# Refining a minibinder against Agrobacterium MsrB

The starting design was an 81-residue helical minibinder that rested its first and third helices against a loop-rich surface of the target, the peptide-methionine (R)-S-oxide reductase MsrB from Agrobacterium. All structures and binding effects described here were computed from modelled interfaces, and none was measured.

Target sequence: MTTRRKLLLGISGFVSAGIVLRSTSPAIAAADRLKLSEEAWRQRLDPDVFDVMRNKATESPGSSALLSEVGNGVFACAACDAPLFPSHRKFDAGSGWPTFLAAVPGAVTEASIGSQREVSCSRCDGHLGYVFSDGPKPAGLRYCINGIAMRFSAGVRMSSEV

Starting binder: MAELIEEFRDLLERLRERLAELKTEEQKKKLSPERRQEIQEINFEGWDAIEKYEDEPSEEAAEALARAREKAEEALRELNQ

Modelled complex:
């Protein structure tokens, strides 16, 4: 078990389904993108999920059961099931939202909006939350993520990815 | 070495679980916010040390891994008192 190279995490990042292997910019996110119209997303997602992920609403603090989720696994996108945050990077920031030190590599995109940095799913562009630079060492980052935008998978199913 | 790294992963998972238990259980533990943050950082540094060694093994990375493990073991003992 498990001398799992980061390759295991990077297998989904193995961009060379079309040859694009780890060159300078893995095209995995682009090749695996899920693009739907906003109307299609509205029909597909529960209204509260749609409001957060497509309209950039923020869930009420303390409202998500994922705040107290301490199991080992991965937090996946509620809209498209892409893995987003590993449980071992999760911590309690006392903020009322699930919080992580880092995302799965390549899983999220970030965009500056004024003084804030929005975090979105790389696969479906769904809004997830925001990242701040006042987090703990070593990264100093605090990804503050709406729990309703995520779904927890226990055990990560590492064997299914290898 | 792979077995030692796997044991270290287990240790780091237990450390995270203990921190969470202290938050959610009514306990008389006297853990300051600053020390709690330090232990969270020790945990994260442990995961970084594992990843760095697995990505690029070297004597320097192995020494960092050993140091990170010692810190995590001490922190877990502290939380279990």
């Amino acid at each position: 078990m498990t001398t799992r190279r980061k390759l295991l995490l990077g297998i989904s990042g193995f961009v060379s389904a079309g040859i694009v292997l780890r060159s300078t910019s893995p095209a995995i996110a682009a090749a695996d993108r899920l693009k739907l119209s906003e109307e299609a997303w509205r029909q597909r997602l529960d209204p509260d999920v749609f409001d957060v992920m497509r309209n950039k609403a923020t869930e009420s603090p303390g409202s998500s059961a994922l705040l107290s989720e301490v199991g080992n696994g991965v937090f996946a996108c509620a809209a498209c099931d892409a893995p987003l945050f590993p449980s071992h990077r999760k911590f309690d920031a006392g903020s009322g939202w699930p919080t992580f030190l880092a995302a799965v590599p390549g899983a999220v995109t970030e965009a500056s909006i004024g003084s804030q940095r929005e975090v979105s799913c790389s696969r479906c562009d769904g809004h997830l939350g925001y990242v701040f630079s006042d987090g703990p060492k070593p990264a100093g980052l605090r990804y503050c993520i709406n729990g309703i935008a995520m779904r927890f998978s226990a055990g990560v199913r590492m064997s299914s990815e290898v | 070495m792979a077995e030692l790294i796997e044991e270290f992963r287990d240790l780091l998972e237990r450390l995270r679980e203990r921190l969470a238990e202290l938050k959610t259980e009514e306990q008389k533990k006297k853990l300051s916010p600053e020390r709690r943050q330090e232990i969270q950082e020790i945990n994260f540094e442990g995961w970084d040390a594992i990843e760095k060694y697995e990505d690029e093994p070297s004597e320097e990375a192995a020494e960092a891994l050993a140091r990170a493990r010692e810190k995590a073991e001490e922190a877990l003992r502290e939380l279990n008192q």

On the binder's first helix, Glu13 and Arg16 hydrogen-bonded to the target's Asn72, and Ala20 touched its Val70. The binder's Lys23, in a loop, paired with the target's Asp92. Along the third helix, binder residues Gln40, Glu41, Phe44, Glu45 and Trp47 lay against a target surface formed by His88, Arg89, Phe91, Leu101, Pro136, Lys137 and Pro138. The binder's Asp48 and Glu51 formed salt bridges with that same Arg89.

Each design below changed the binder and was compared with the incumbent, the best design up to that point. The starting design held that place first.

## 1. E51R

The binder's Glu51, on the third helix, formed a salt bridge with the target's Arg89. Relative to the incumbent, E51R was predicted to bind worse. The new arginine touched the target's Ser160 but brought a positive charge close to Arg89. Repulsion from this long side chain probably outweighed the hydrogen bonds gained elsewhere.

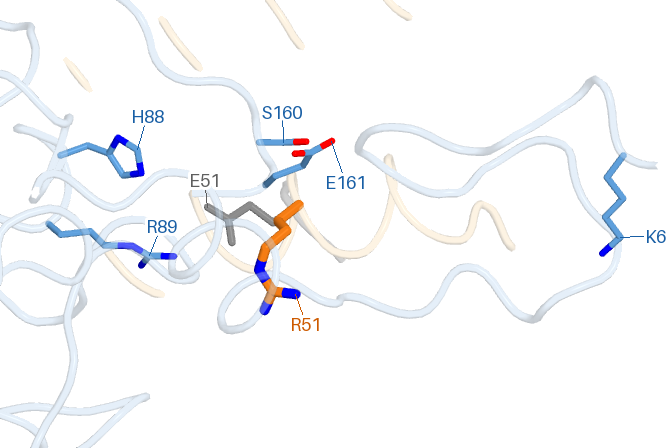
E51R near the target's His88, Arg89 and Ser160, with the old side chain in gray, the new one in orange and target residues in blue. Each close-up shows one of several predicted models, with close polar atoms joined by dashes; some don't hold up in repeat predictions, and the text doesn't count them.

## 2. F44V

The binder's Phe44, also on the third helix, nestled among the target's Arg89, Phe91, Leu101 and Pro136. The predicted effect of F44V on binding was strongly negative. The variant could not be placed reliably on the target. Valine is hydrophobic too, but probably too short to span the surface that the ring covered.

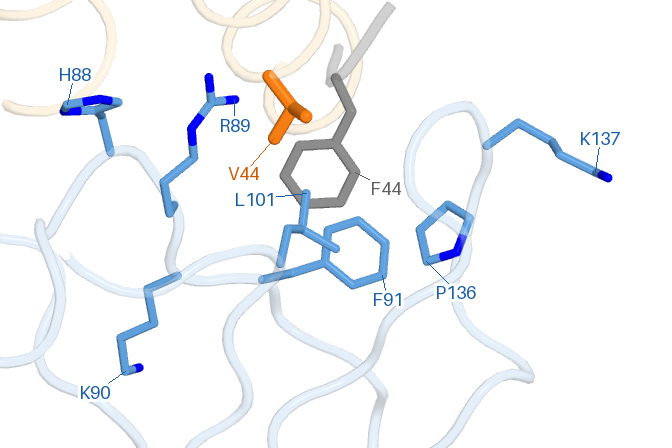
F44V with the target's Arg89, Phe91, Leu101 and Pro136.

## 3. K23N + E51Y

The binder's Lys23 and Glu51 made salt bridges with the target's Asp92 and Arg89, respectively. With K23N + E51Y, predicted binding ended up far worse. Asn23 hydrogen-bonded to Asp92, while Tyr51 hydrogen-bonded to the target's His88 and leaned on Ser160. These neutral contacts may have been poor substitutes for the charge pairs, though the blame could not be divided between the changes.

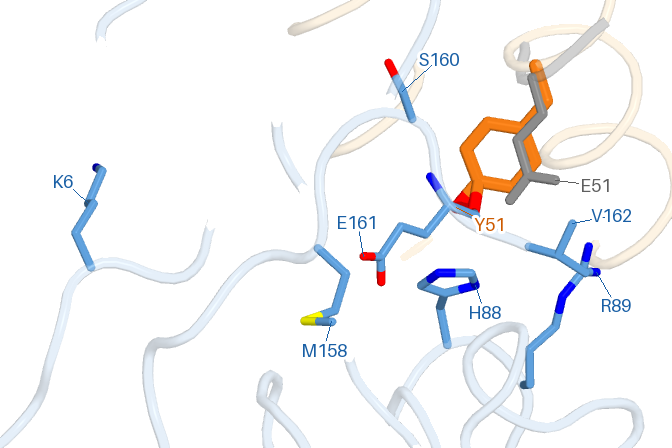
E51Y with the target's His88, Arg89 and Ser160.

## 4. Q40W + E51W

The binder's Gln40 rested on the target's Phe91, and Glu51 paired with Arg89. In predicted binding, Q40W + E51W lost to the incumbent. Trp40 reached the target's Phe91 and Asp92, while Trp51 gave up the salt bridge and lay against Ser160. Large rings may have been a poor match for such polar neighbours, but neither change was tested alone.

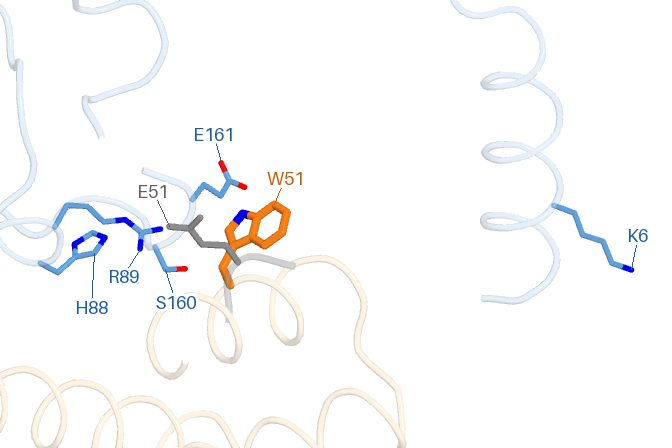
E51W with the target's His88, Arg89 and Ser160.

## 5. F44Y + E51K

The binder's Phe44 and Glu51 both contacted the target's Arg89, and the ring also covered Phe91, Leu101 and Pro136. The binder bearing F44Y + E51K was predicted to underperform the incumbent by a wide margin. No convincing complex emerged. Tyrosine could have pushed a hydroxyl into a largely nonpolar patch, and lysine could have repelled Arg89.

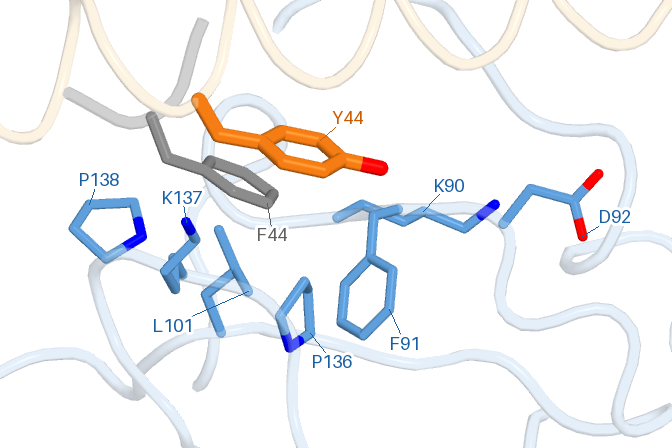
F44Y with the target's Phe91, Leu101 and Pro136.

## 6. E13D + D48P

The binder's Glu13 hydrogen-bonded to the target's Asn72, and Asp48 formed a salt bridge with Arg89. Swapping in E13D + D48P was predicted to leave a much weaker binder, whose position on the target was uncertain. Proline was the likelier cause, since it removed the charge and tends to disrupt helices.

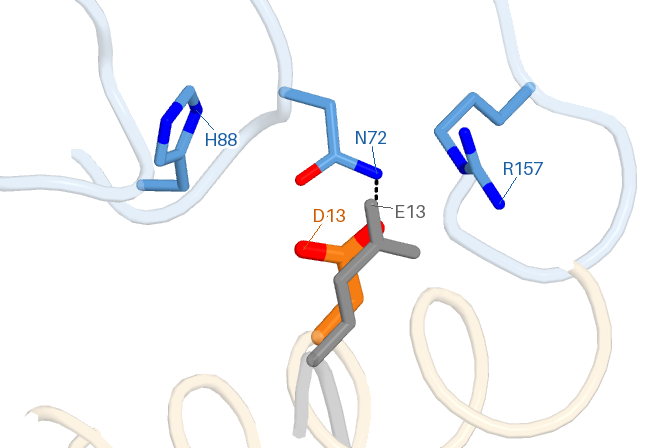
E13D with the target's Asn72, His88 and Arg157.

## 7. F44D + D55R

The binder's Phe44 covered the patch around the target's Leu101, whereas Asp55, further along the helix, had no lasting target contact. Relative to the incumbent, F44D + D55R was expected to bind far worse. The model offered no dependable arrangement. A small, charged aspartate probably suited the hydrophobic patch badly, and the part played by D55R remained unknown.

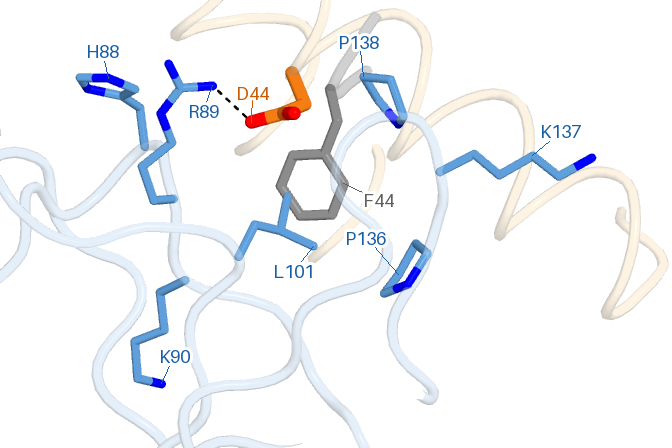
F44D with the target's Arg89, Leu101 and Pro136.

## 8. E17A + A20L

On the binder's first helix, Glu17 only grazed the target's Val70 and Asn72, and Ala20 touched Val70. The predicted effect of E17A + A20L on binding was positive, and this design became the incumbent.

Ala17 still just brushed Val70, but Leu20 extended across the target's Val70, Phe91 and Asp92. The binder's Arg16 gained contact with His88 and a hydrogen bond to the backbone of Ser87, while Lys23 lost its salt bridge. Leucine filling the space between hydrophobic target residues was a plausible explanation, although the alanine may also have helped.

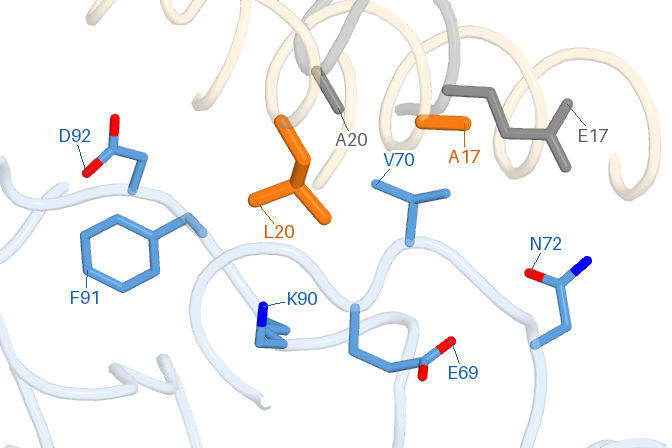
A20L + E17A with the target's Val70, Asn72, Phe91 and Asp92.

## 9. R9E

In the new incumbent, Arg9 on the binder's first helix lay against the target's Arg157, a meeting of like charges. With R9E, predicted binding ended up about the same, so the change was not kept. Glu9 formed a salt bridge with Arg157, but the binder's Glu6 lost its own. The target's arginine seemed merely to have traded partners.

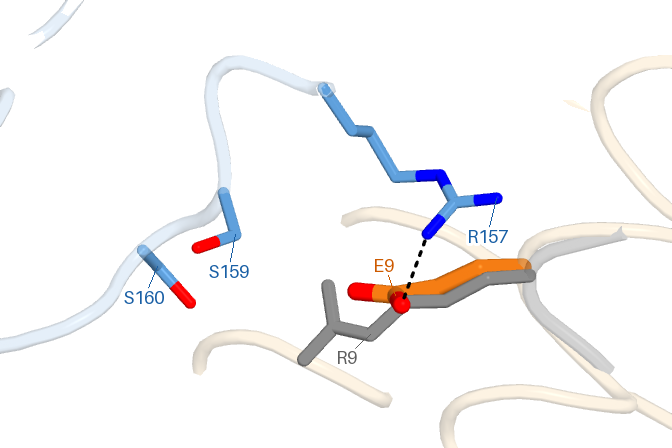
R9E with the target's Arg157, Ser159 and Ser160.

## 10. E21D + F44K

The binder's Glu21 was in marginal contact with the target's Val70, and Phe44 still lay among Arg89, Phe91, Leu101 and Pro136. Between E21D + F44K and the incumbent, the predicted binding advantage went heavily to the incumbent. The variant found no reliable fit. Lysine was the main suspect, as it replaced the ring with a flexible chain carrying the same charge as Arg89.

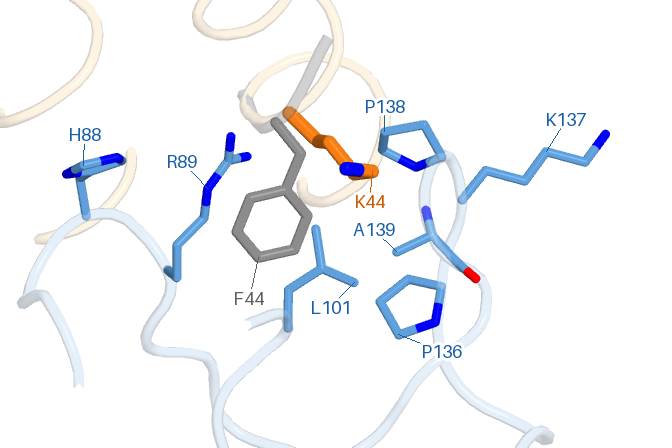
F44K, with the variant laid onto the earlier design's pose, beside the target's Arg89, Leu101 and Pro136.

## 11. E51A

By this stage the binder's Glu51 rested on the target's Ser160 and no longer paired with Arg89. The binder bearing E51A was predicted to outperform the incumbent, and it took that place.

Ala51 fitted against the target's Ser160 and Glu161. The binder's Trp47 also reached Ser160, and Lys23 hydrogen-bonded to the backbone of Leu67. Less favorably, the binder's Glu13 lost a salt bridge with Arg157, and Asp55 came near the like-charged Glu161. A small, neutral residue probably let this end of the target settle against the helix, which also fitted the poorer results with bulky replacements.

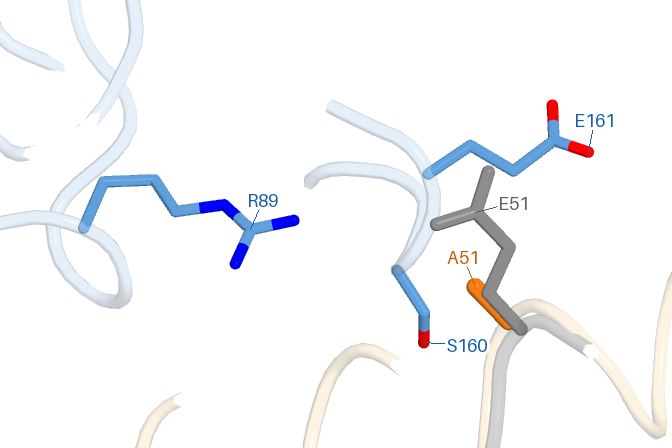
E51A with the target's Arg89, Ser160 and Glu161.

## 12. R36H + E41Q

On the binder's third helix, Arg36 formed a salt bridge with the target's Asp92. Glu41 lay against Pro136 and Lys137 and hydrogen-bonded to the latter's backbone. Swapping in R36H + E41Q was expected to weaken binding greatly.

His36 hardly reached Asp92, and Gln41 held on to Lys137 but left Pro136. The binder shifted, and its Phe44 lost contact with Arg89. Removing charges that complemented the target may have loosened the whole helix.

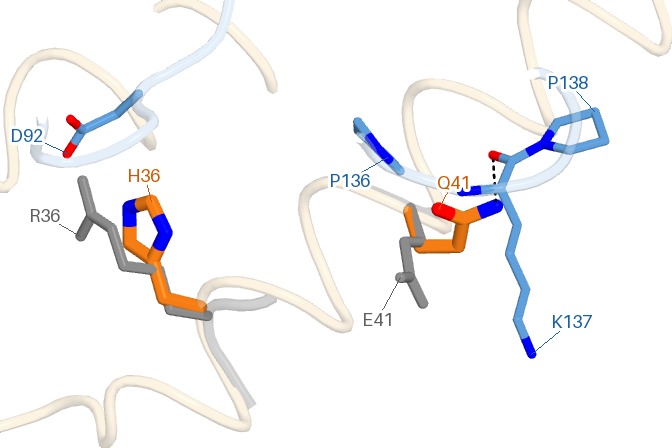
E41Q + R36H, with the old binder laid onto the new pose, beside the target's Asp92, Pro136 and Lys137.

## 13. E13D + Q37K

The binder's Glu13 now touched the target's Asn72 without a hydrogen bond, and Gln37 skimmed Pro136. Relative to the incumbent, E13D + Q37K was predicted to bind better, and both changes were carried forward.

Asp13 hydrogen-bonded to Asn72, perhaps because its shorter chain positioned the carboxylate well, and Lys37 settled onto Pro136. Either could have supplied the gain. The result also pointed to proline as the main problem in design 6, which had included E13D.

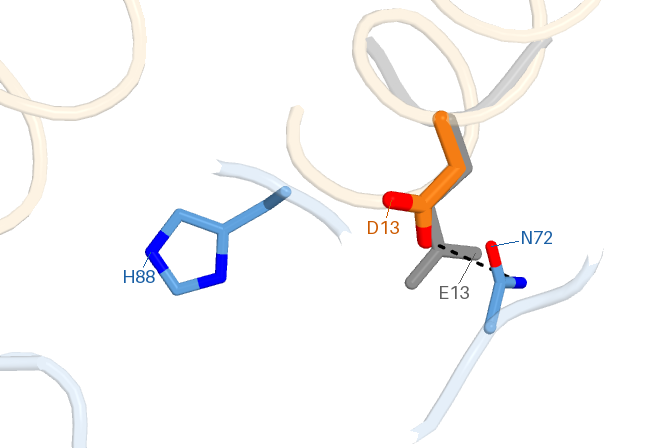
E13D with the target's Asn72 and His88.

## 14. E41M + F44Q

The binder's Glu41 engaged the target's Pro136 and Lys137, next to the patch covered by Phe44. The computed effect of E41M + F44Q on binding was sharply negative. Met41 scarcely met Lys137, and the binder's Lys37 came away from Pro136. Gln44 hydrogen-bonded to the target's Arg89 and His88 backbone but lost Phe91 and Pro136. The new polar contacts apparently could not repay the lost packing.

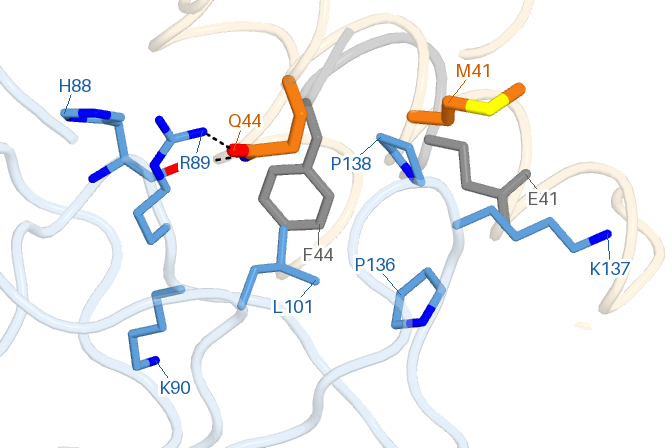
F44Q + E41M with the target's His88, Arg89, Pro136 and Lys137.

## 15. D13V + K23W

The binder's Asp13 hydrogen-bonded to the target's Asn72, and Lys23 to the backbone of Leu67. With D13V + K23W, modelled binding ended up far worse. Val13 made only faint contact with Asn72, and the binder's Arg16 also lost its hydrogen bond there. Trp23 lay on the target's Asp92 and Gly94 instead of bonding to Leu67. Dismantling these polar links probably cost more than the ring contributed.

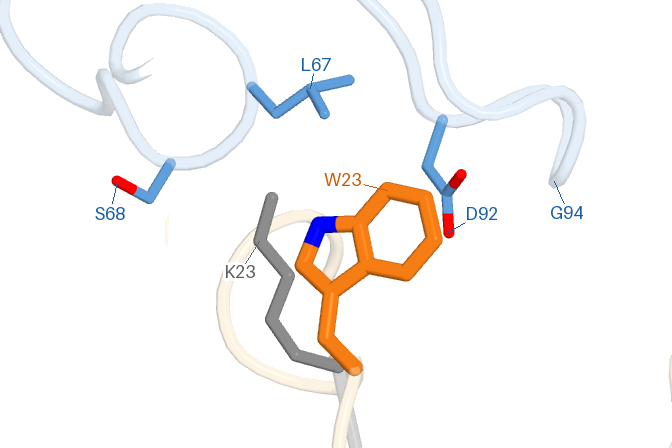
K23W with the target's Leu67, Asp92 and Gly94.

## 16. E41Q

The binder's Glu41, resting on the target's Pro136 and Lys137, was here changed alone. In predicted binding, the incumbent had the advantage over E41Q.

Gln41 kept the backbone hydrogen bond to Lys137 but lost Pro136. The binder's Lys23, Lys37 and Phe44 also lost their contacts with Leu67, Pro136 and Arg89, respectively. Since glutamine is nearly the same shape as glutamate, the negative charge probably mattered. The larger drop in design 12 suggested an added cost from R36H, although the incumbent had changed in between.

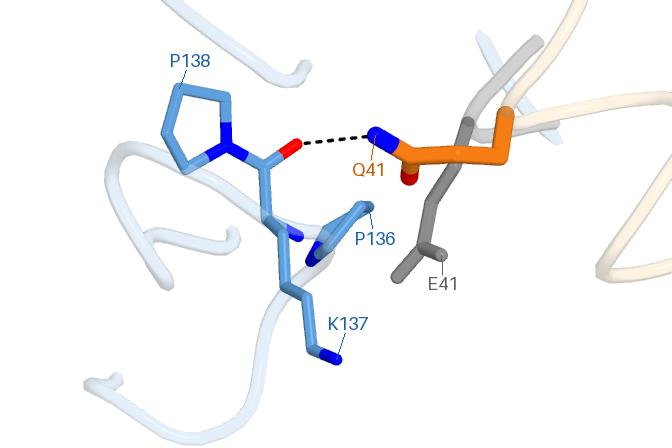
E41Q with the target's Pro136, Lys137 and Pro138.

## 17. E41W

The next change again replaced the binder's Glu41, with its hydrogen bond to the target's Lys137 backbone. The binder bearing E41W was predicted to fall far short of the incumbent. Trp41 lay on the target's Lys137 and Pro138 but gave up Pro136 and the hydrogen bond. The binder's Lys23 and Lys37 lost contacts as well. Losing both the charge and the hydrogen bond may explain why tryptophan fared worse than glutamine.

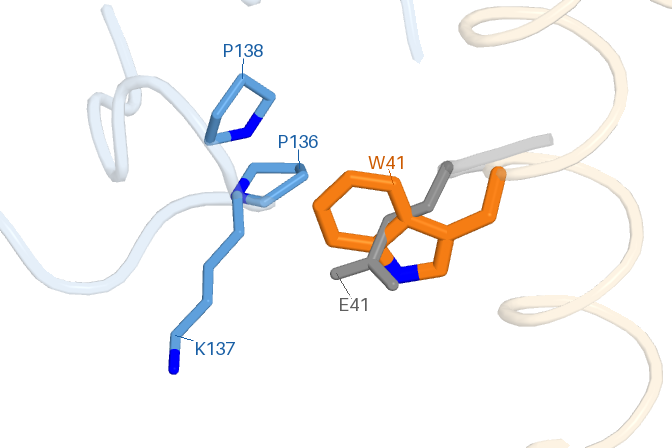
E41W with the target's Pro136, Lys137 and Pro138.

## 18. F44Y + E54K

The binder's Phe44 occupied its usual patch, and Glu54 hydrogen-bonded to the target's Ser160. Swapping in F44Y + E54K was predicted to give a much weaker binder, with no trustworthy placement on the target. The resemblance to design 5 suggested that even an added hydroxyl was unwelcome at position 44. Both designs also turned a glutamate into lysine, however, so tyrosine's own effect was never isolated.

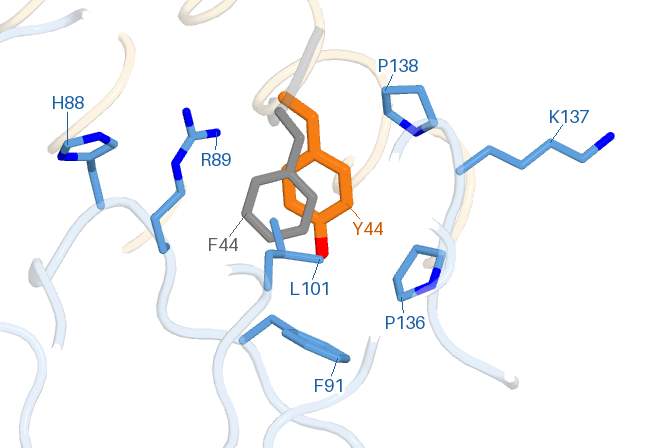
F44Y with the target's Arg89, Phe91, Leu101 and Pro136.

## The best design

Design 13 was the best overall, combining E13D + E17A + A20L + Q37K + E51A. It was predicted to bind far better than the starting design, and its interface was modelled with confidence.

Final binder: MAELIEEFRDLLDRLRARLLELKTEEQKKKLSPERRKEIQEINFEGWDAIAKYEDEPSEEAAEALARAREKAEEALRELNQ

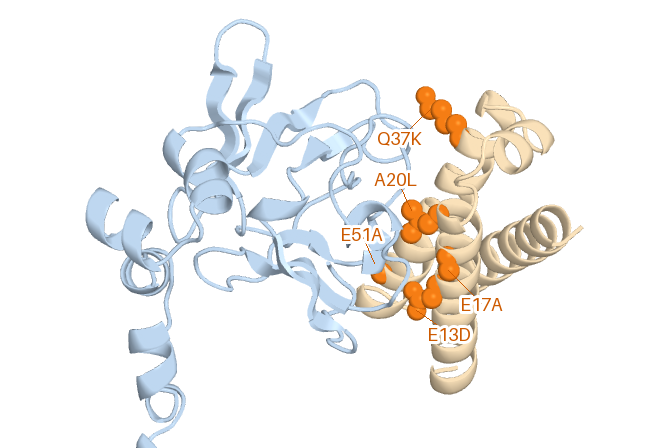
The whole final complex, with the target in pale blue, the binder in pale orange and the side chains that differ from the start as orange spheres.

## What this target wants from a binder

Above all, the predictions favored phenylalanine at binder position 44, against the target's Arg89, Phe91, Leu101 and Pro136. Every design that replaced it fared far worse, though only valine was tested alone. They also favored glutamate at binder position 41, beside the target's Pro136 and Lys137, and a small alanine at position 51, facing Ser160 and Glu161.

On the binder's first helix, the predictions favored hydrophobic Leu20 over the target's Val70 and Phe91, and hydrogen bonds from Asp13 and Arg16 to Asn72. Leu20 arrived with Ala17, and Asp13 with Lys37 on the target's Pro136, so the evidence supported each as a pair. The best design also retained the salt bridge from the binder's Asp48 to the target's Arg89.

The predictions disfavored bulky or positive residues at binder position 51, neutral replacements at position 41 and, less certainly, proline within the third helix. A new salt bridge that only displaced another brought no predicted gain, and added rings did not appear to make up for lost polar contacts.